Engineer: What is the target?

Analyst: A Roadblock/LAMTOR2 domain-containing protein from Zetaproteobacteria, possibly just one domain of it. Its binder is a nanobody. Every structure and binding change here is a computational prediction rather than an observation.

Engineer: The target sequence is: MQQNTSIKLDIRLRSILEETCQQYGLRSLLLADHDGLPVCHAGEISHAGMAAIAPELIRVGNHAARLGEYDSITCIALILEDSHLMVLRDVEINGTPYVLALDTTSVPPRIKQVLNTLRDRIAEAMNAYS

The starting nanobody is: QVQLQESGGGLVQAGGSLRLSCAASGNISSFIAMGWYRQAPGKEREFVAAITLSGTTYYADSVKGRFTISRDNAKNTVYLQMNSLKPEDTAVYYCASTSSGYWGQGTQVTVSS

Predicted structure:
């Protein structure tokens, strides 16, 4: 029964997502598993269901990149009606796949570093409270 | 490895209620979030509701206001209280936990008009 540790993890994850939203001016940020099950969020979530498709979009994007003689992609960005820009990336933390979904108005500068730092902070939290 | 056991499905008239249960055991990191998906015949599986260990809840728009997800952390059990059921809620309901990959037999909910 490790419920106190898991509750602390949930609170820590929420803090990480909130700080990231504040730092980069994101409308929202969602962490979900590879089936789209929401784990944690910051901001106002309006398109949570899109997280479930991110692994397939990333797989197709990587295929397209290889056909163009590139190695891989960093993320998928969708420009949506109503001025939303959704950035999707799959991440693996300790062998377990997750999805990051960012809702914003523009892609943050150095998006690869932003996503990697976010992944690493989430992983650190999961390791510390596991 | 995570093990999930769903229960509580059945046949109910439109406007009625059902409560689904899902008991979980296994790796604690898979219990960060738990929830429900459903799949109607000929349709893709869709998200219904989720709850985290701290009690944060998420709902599909189609069920907001009618369904309530809750969690008993001492028992690692998640409940889905389904009120004001409609024929379009008819589906097999699957319990899920964070990255478990478990899509066992599920529990059938049938709402008659």
């Amino acid at each position: 029964m490790q419920q106190n540790t898991s509750i602390k993890l949930d609170i820590r994850l929420r803090s990480i997502l909130e700080e990231t939203c504040q730092q980069y001016g994101l409308r929202s940020l969602l962490l979900a598993d590879h089936d789209g099950l929401p784990v944690c969020h910051a901001g106002e979530i309006s398109h949570a269901g899109m997280a479930a498709i991110a692994p397939e979009l990333i797989r197709v994007g990587n295929h397209a990149a290889r056909l163009g003689e590139y190695d891989s992609i960093t993320c998928i960005a969708l420009i949506l009606e109503d001025s939303h820009l959704m950035v999707l990336r799959d991440v693996e933390i300790n062998g377990t796949p997750y999805v990051l979904a960012l809702d914003t108005t523009s892609v943050p500068p150095r998006i690869k570093q932003v996503l990697n730092t976010l992944r690493d902070r989430i992983a650190e939290a999961m390791n510390a409270y596991s | 490895q995570v093990q999930l056991q769903e229960s509580g499905g059945g046949l109910v008239q439109a406007g009625g209620s059902l409560r689904l249960s899902c008991a979980a055991s296994g790796n604690i990191s898979s219990f960060i979030a738990m929830g429900w998906y459903r799949q109607a015949p000929g349709k893709e599986r869709e998200f219904v509701a989720a709850i985290t260990l701290s009690g944060t809840t998420y709902y599909a728009d189609s069920v907001k206001g009618r369904f309530t997800i809750s969690r008993d952390n001492a028992k690692n059990t998640v409940y889905l209280q389904m009120n004001s059921l409609k024929p379009e809620d008819t589906a097999v309901y699957y319990c899920a936990s964070t990255s478990s990959g478990y899509w066992g037999q599920g529990t059938q909910v049938t709402v008659s008009s």

With both chains numbered sequentially, where is the site?

Analyst: It spans the target's helical stretch from Q3 to R14, a loop and strand from D33 to H41, and patches around I45 and Y98. The nanobody uses all three CDR loops, plus framework residues Y37, F47 and W103 against the target's D35, L37 and P38.

Engineer: The first step swaps two nanobody residues, A33F+A96M. A33 rests on target L37, which A96 only grazes. What is the expected outcome?

Analyst: Binding is likely much impaired relative to the start. No reliable complex emerges, perhaps because there is little room beside L37.

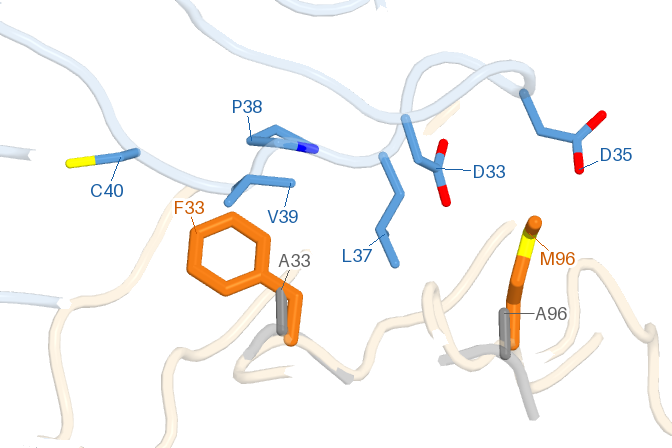
A33F+A96M near target L37, P38 and V39, with old side chains gray, new ones orange and target residues blue. Here and below, any dashes link polar atoms that lie close in one sampled model; the discussion ignores those that don't recur across predictions.

Engineer: Next is I32L+S54T+Y58V. I32 touches target L9 and V39, S54 hydrogen-bonds to D10, and Y58 contacts P38 and hydrogen-bonds to H41. Keep or cut?

Analyst: Keep; predicted binding improves, making this the best design so far. L32 holds the same partners. T54 retains a hydrogen bond to D10 and reaches I7, while V58 gives up its H41 hydrogen bonds but adds I45. Framework D61 and K64 also meet target S46 and I45. Added nonpolar packing may help, though no swap can be credited alone.

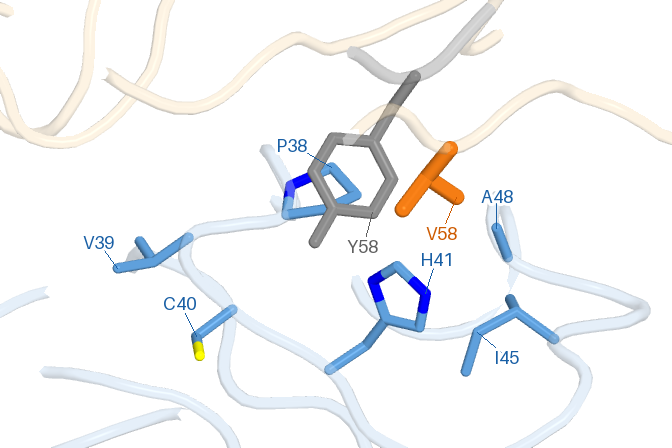
Y58V beside target P38, H41 and I45.

Engineer: Any penalty from M34V+T54Y? M34 brushes target L37; T54 touches I7 and hydrogen-bonds to D10.

Analyst: Yes, a large predicted penalty, with no dependable binding mode. Tyrosine probably cannot place its hydroxyl where threonine's sits, although M34V could also disturb the nanobody's core.

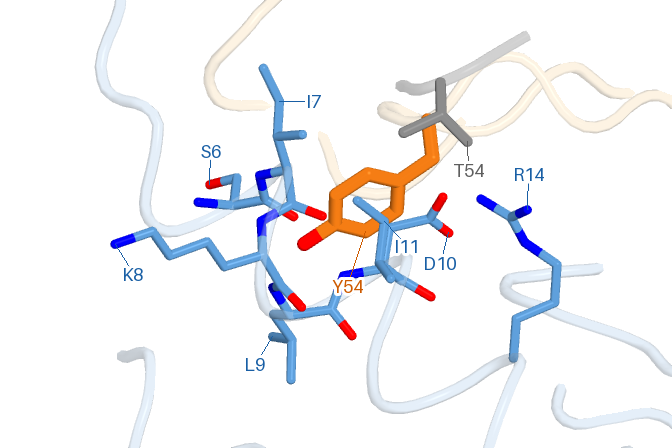
T54Y near target I7, D10 and R14.

Engineer: Does T54H+T56E hurt or help? T54 has those same contacts, and T56 skims target R14 and H41.

Analyst: It hurts badly in the prediction, and the placement is uncertain. Glutamate could pair with R14, but it also brings negative charge near D10. A ring at 54 is again a suspect.

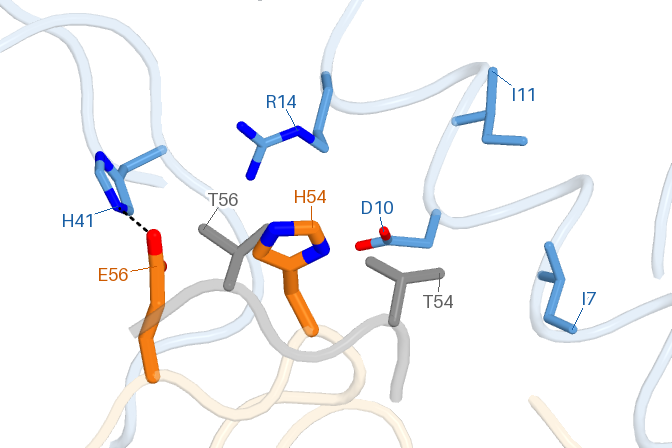
T54H+T56E near target D10, R14 and H41.

Engineer: What is expected of L53M+S99N? L53 lies against target S6, and S99's backbone hydrogen-bonds to D33.

Analyst: Binding is likely improved, so this becomes the best design so far. M53 spreads across target Q3, S6 and I7. N99 keeps the backbone bond, touches T96 and hydrogen-bonds to Y98, plausibly because its amide reaches farther than serine's hydroxyl. The nanobody's T52 also gains a hydrogen bond to D10.

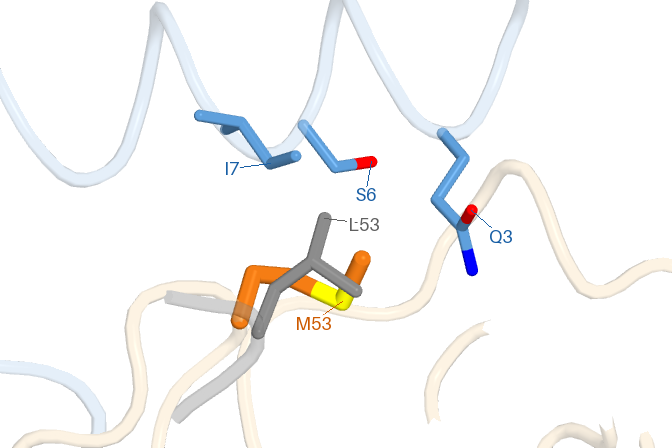
L53M beside target Q3, S6 and I7.

Engineer: Give me a call on T52Y+T98I. T52 has that D10 bond, while the nanobody's T98 lightly touches target D33, L37 and V39.

Analyst: Cut; modelled binding worsens sharply, without a credible pose. Both swaps replace a small polar residue with a larger one, which may crowd the interface.

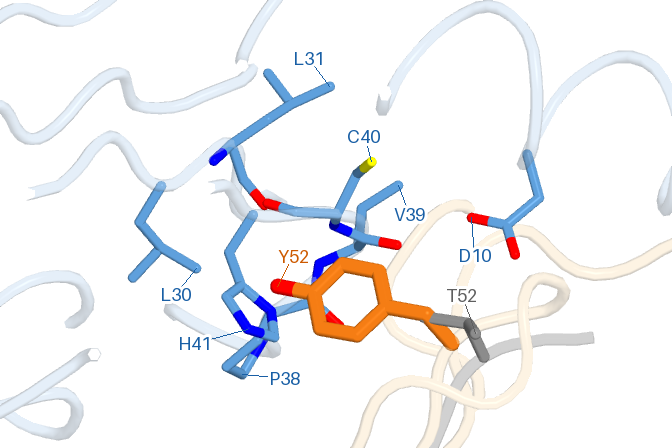
T52Y near target D10, V39 and H41.

Engineer: Is there a cost to M53K+V58K? M53 covers target Q3, S6 and I7; V58 covers P38, H41 and I45.

Analyst: Yes, a heavy predicted cost, and no trustworthy complex. Burying lysine's charge against these largely uncharged patches is probably unfavorable.

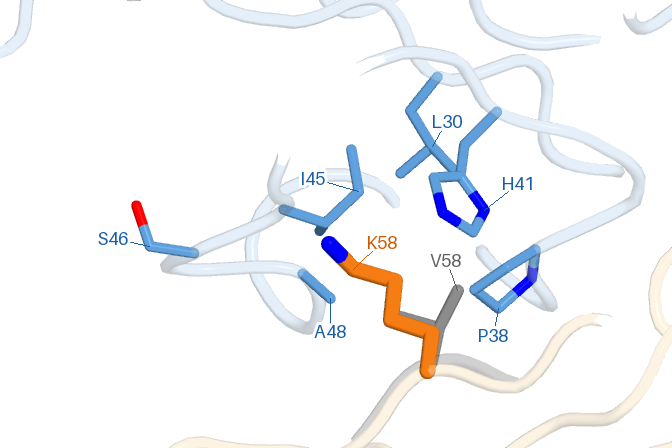
V58K near target P38, H41 and I45.

Engineer: Does L32I+M53A help or hurt? L32 sits on target L9 and V39, and M53 on Q3, S6 and I7.

Analyst: It is predicted to hurt, so M53 and L32 stay. I32 keeps both partners, while A53 retains only S6 and I7. Alanine may cover the helix too thinly, though isoleucine's different branching could matter too.

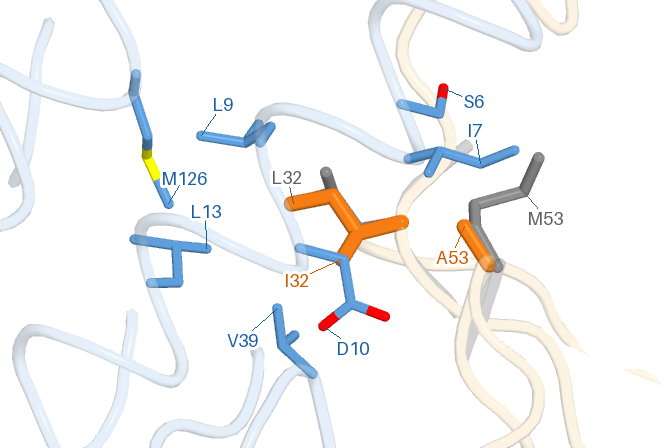
L32I+M53A beside target S6, I7, L9 and V39.

Engineer: What is the outlook for A96M+N99S? A96 grazes target L37; N99 engages D33, T96 and Y98.

Analyst: Binding is likely much impaired. M96 gains packing on target D35 and L37, but S99 has no stable contact, and the nanobody's T52 loses D10. Those losses apparently outweigh the extra packing.

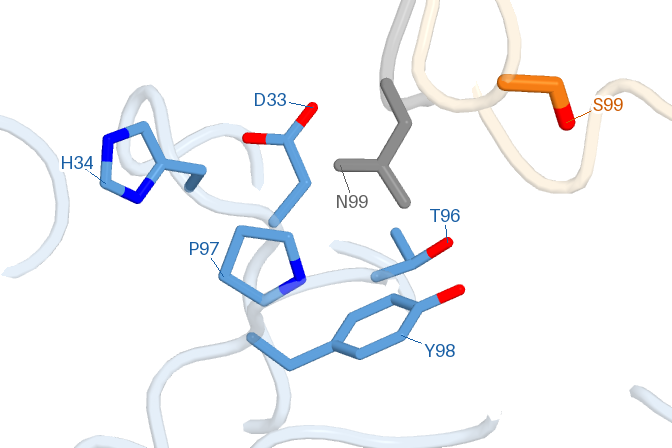
N99S near target D33, T96 and Y98.

Engineer: Keep or cut F31Y+G35S? F31 brushes target S6, and G35 brushes L37.

Analyst: Cut; predicted binding falls steeply, with no reliable arrangement. Such faint contacts explain little, though glycine may leave space that L37 needs.

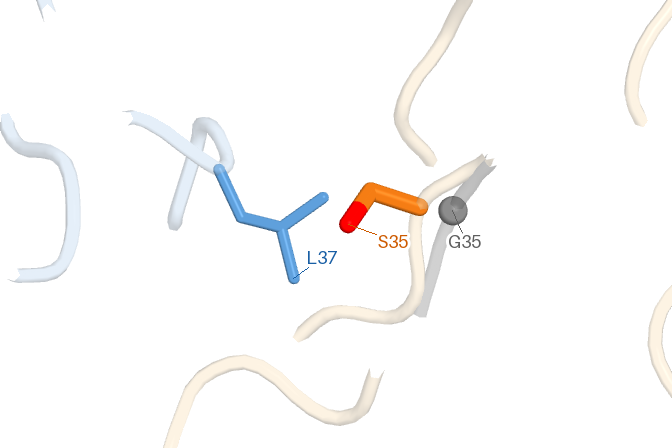
G35S beside target L37.

Engineer: Any penalty from L32Y+G35A+N99R? L32 meets target L9 and V39, G35 skims L37, and N99 contacts D33, T96 and Y98.

Analyst: Yes, a severe one in the model, which cannot place the nanobody with confidence. All three swaps add bulk, so crowding is plausible, even though arginine could complement D33.

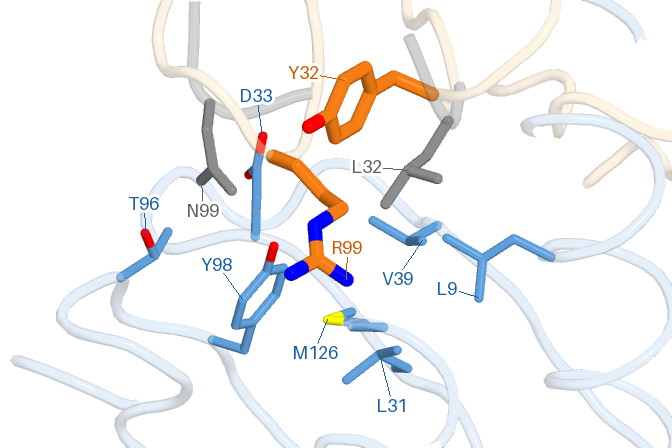
N99R and L32Y near target L9, D33, V39 and Y98.

Engineer: Say whether S29L+S97N hurts or helps. S29 touches target Q2; S97 just reaches D33 and L37.

Analyst: It is expected to hurt greatly, and no convincing pose forms. The old contacts offer no clear reason.

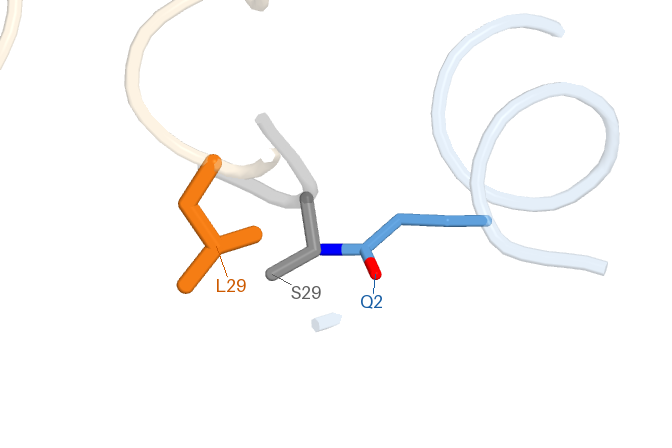
S29L beside target Q2.

Engineer: What is expected from V58T+S97D+T98V? V58 rests on target P38, H41 and I45. S97 and T98 graze D33 and L37, and T98 also V39.

Analyst: Binding is likely far weaker, with the placement unresolved. D97 may repel target D33, and T58 puts a hydroxyl on a mostly nonpolar patch.

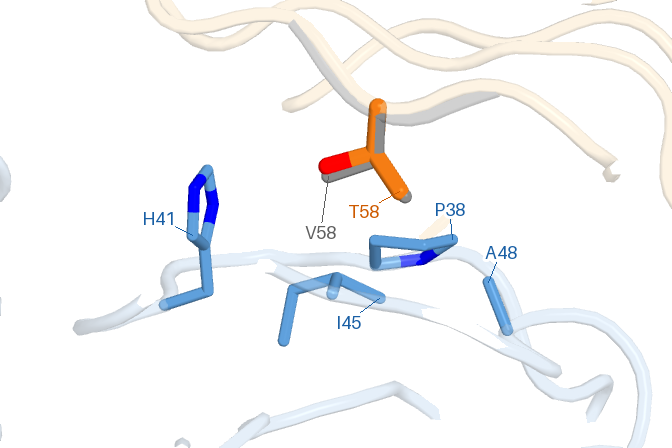
V58T near target P38, H41 and I45.

Engineer: Your call on M53G+N99G? M53 contacts target Q3, S6 and I7; N99 contacts D33, T96 and Y98.

Analyst: Cut; computed binding worsens greatly. G53 has no lasting contact, and G99 keeps only the backbone bond to D33. That suggests one or both side chains matter, for packing or for restraining their loops.

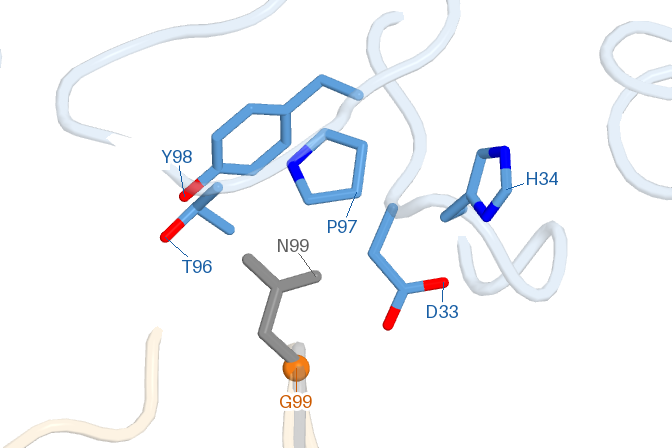
N99G near target D33, T96 and Y98.

Engineer: Does A50T+T98N carry a penalty? A50 sits against target P38, and T98 skims D33, L37 and V39.

Analyst: Yes, a large predicted one. Yet T50 adds L37 and a hydrogen bond to P38's backbone, and N98 settles on V39. The nanobody's T54 does lose its backbone bond to D10 and its contact with I11, but the contacts don't fully explain the drop.

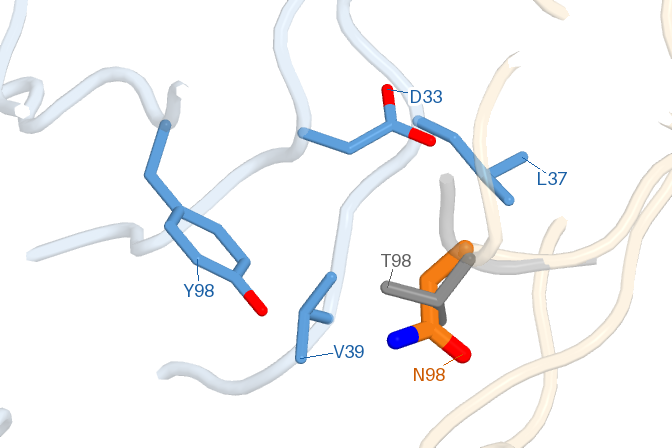
T98N near target D33, L37 and V39.

Engineer: Does G35Y+T56Y+A96I hurt or help? G35 and A96 brush target L37, and T56 leans on H41.

Analyst: It hurts considerably in the model, leaving no dependable complex. Two much larger side chains beside L37 could hold the surfaces apart.

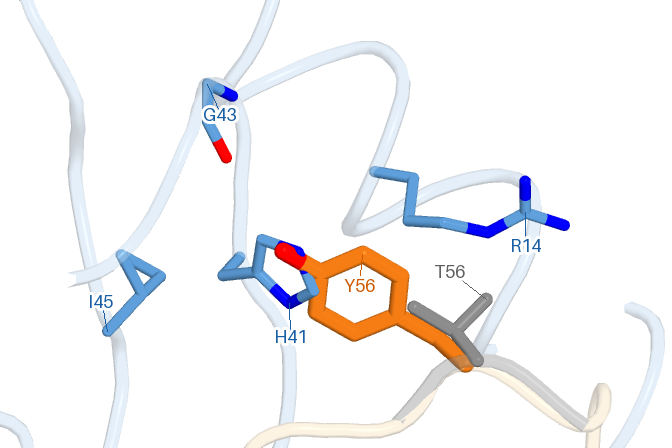
T56Y near target R14, H41 and I45.

Engineer: What is the forecast for M53V+G55S? M53 lies across target Q3, S6 and I7; G55 has no steady partner.

Analyst: Binding is likely improved, and this becomes the best design so far. V53 touches target S6, I7 and D10, while S55 still has no consistent contact. The backbones of nanobody S29 and S30 now hydrogen-bond to S6, although T52 loses D10. Compact valine may let CDR1 settle against the helix, or S55 may shape CDR2.

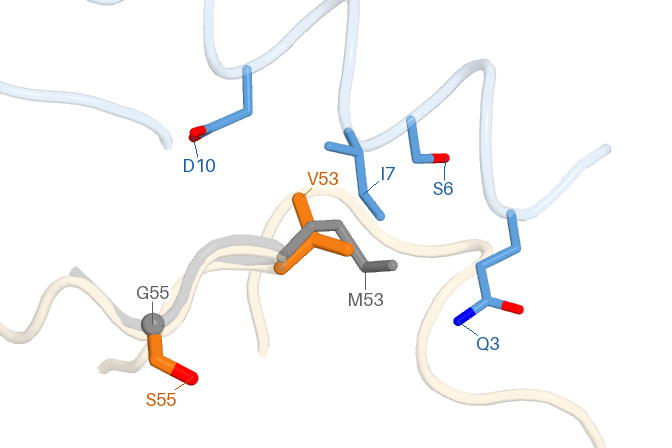
M53V+G55S near target Q3, S6, I7 and D10.

Engineer: Keep or cut S29R+A33K+T52W? S29 contacts target Q3 and S6. A33 grazes L37, P38 and V39, and T52 grazes D10 and V39.

Analyst: Cut; predicted binding worsens sharply, with no credible pose. Lysine would bring charge to a nonpolar patch, and tryptophan may not fit at 52.

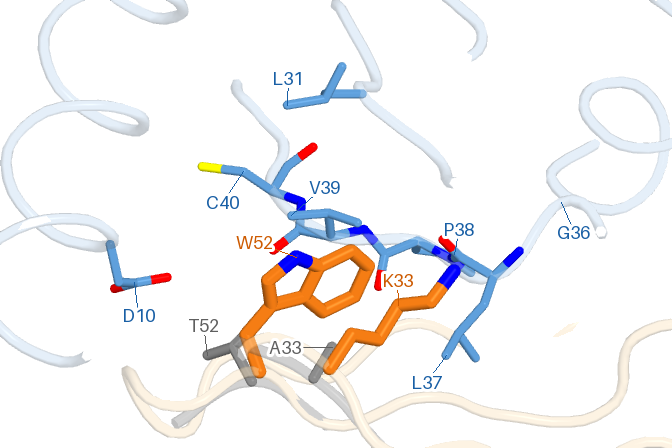
A33K+T52W near target D10, L37, P38 and V39.

Engineer: Which design is best overall?

Analyst: The one carrying I32L+L53V+S54T+G55S+Y58V+S99N. It is predicted to bind far better than the start, with a confidently modelled interface.

Its sequence is: QVQLQESGGGLVQAGGSLRLSCAASGNISSFLAMGWYRQAPGKEREFVAAITVTSTTVYADSVKGRFTISRDNAKNTVYLQMNSLKPEDTAVYYCASTNSGYWGQGTQVTVSS

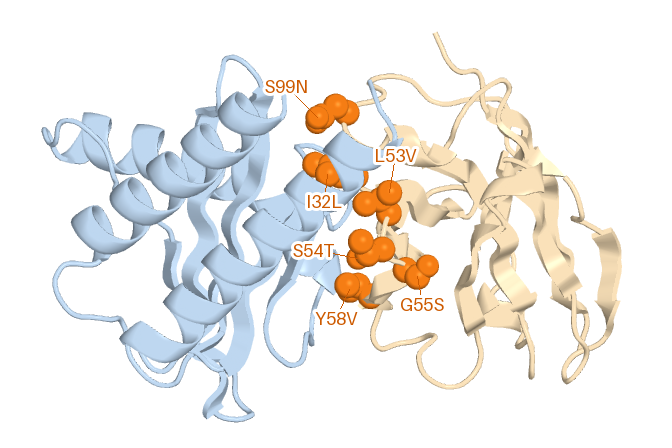
The final complex, with the target pale blue, the nanobody pale orange and side chains that differ from the start as orange spheres.

Engineer: So what does this target want from a binder?

Analyst: The predictions favor modest nonpolar side chains flanked by short polar ones. On the nanobody, that means leucine at 32 against target L9 and V39, valine at 53 against S6 and I7, and valine at 58 against P38, H41 and I45. Threonine at 54 hydrogen-bonds to target D10 and R14, and asparagine at 99 to Y98 and, through its backbone, D33. Framework Y37, F47 and W103 hold the target's loop from D35 to P38, while D61 and K64 hydrogen-bond to H47 and I45.

The predictions disfavor extra bulk at nanobody positions 33, 35 and 96 around target L37, rings at 52 or 54, lysine at 53 or 58, and trimming 53 or 99 to the smallest residues. Because every swap comes in a group, these are recurring patterns or plausible readings rather than isolated effects.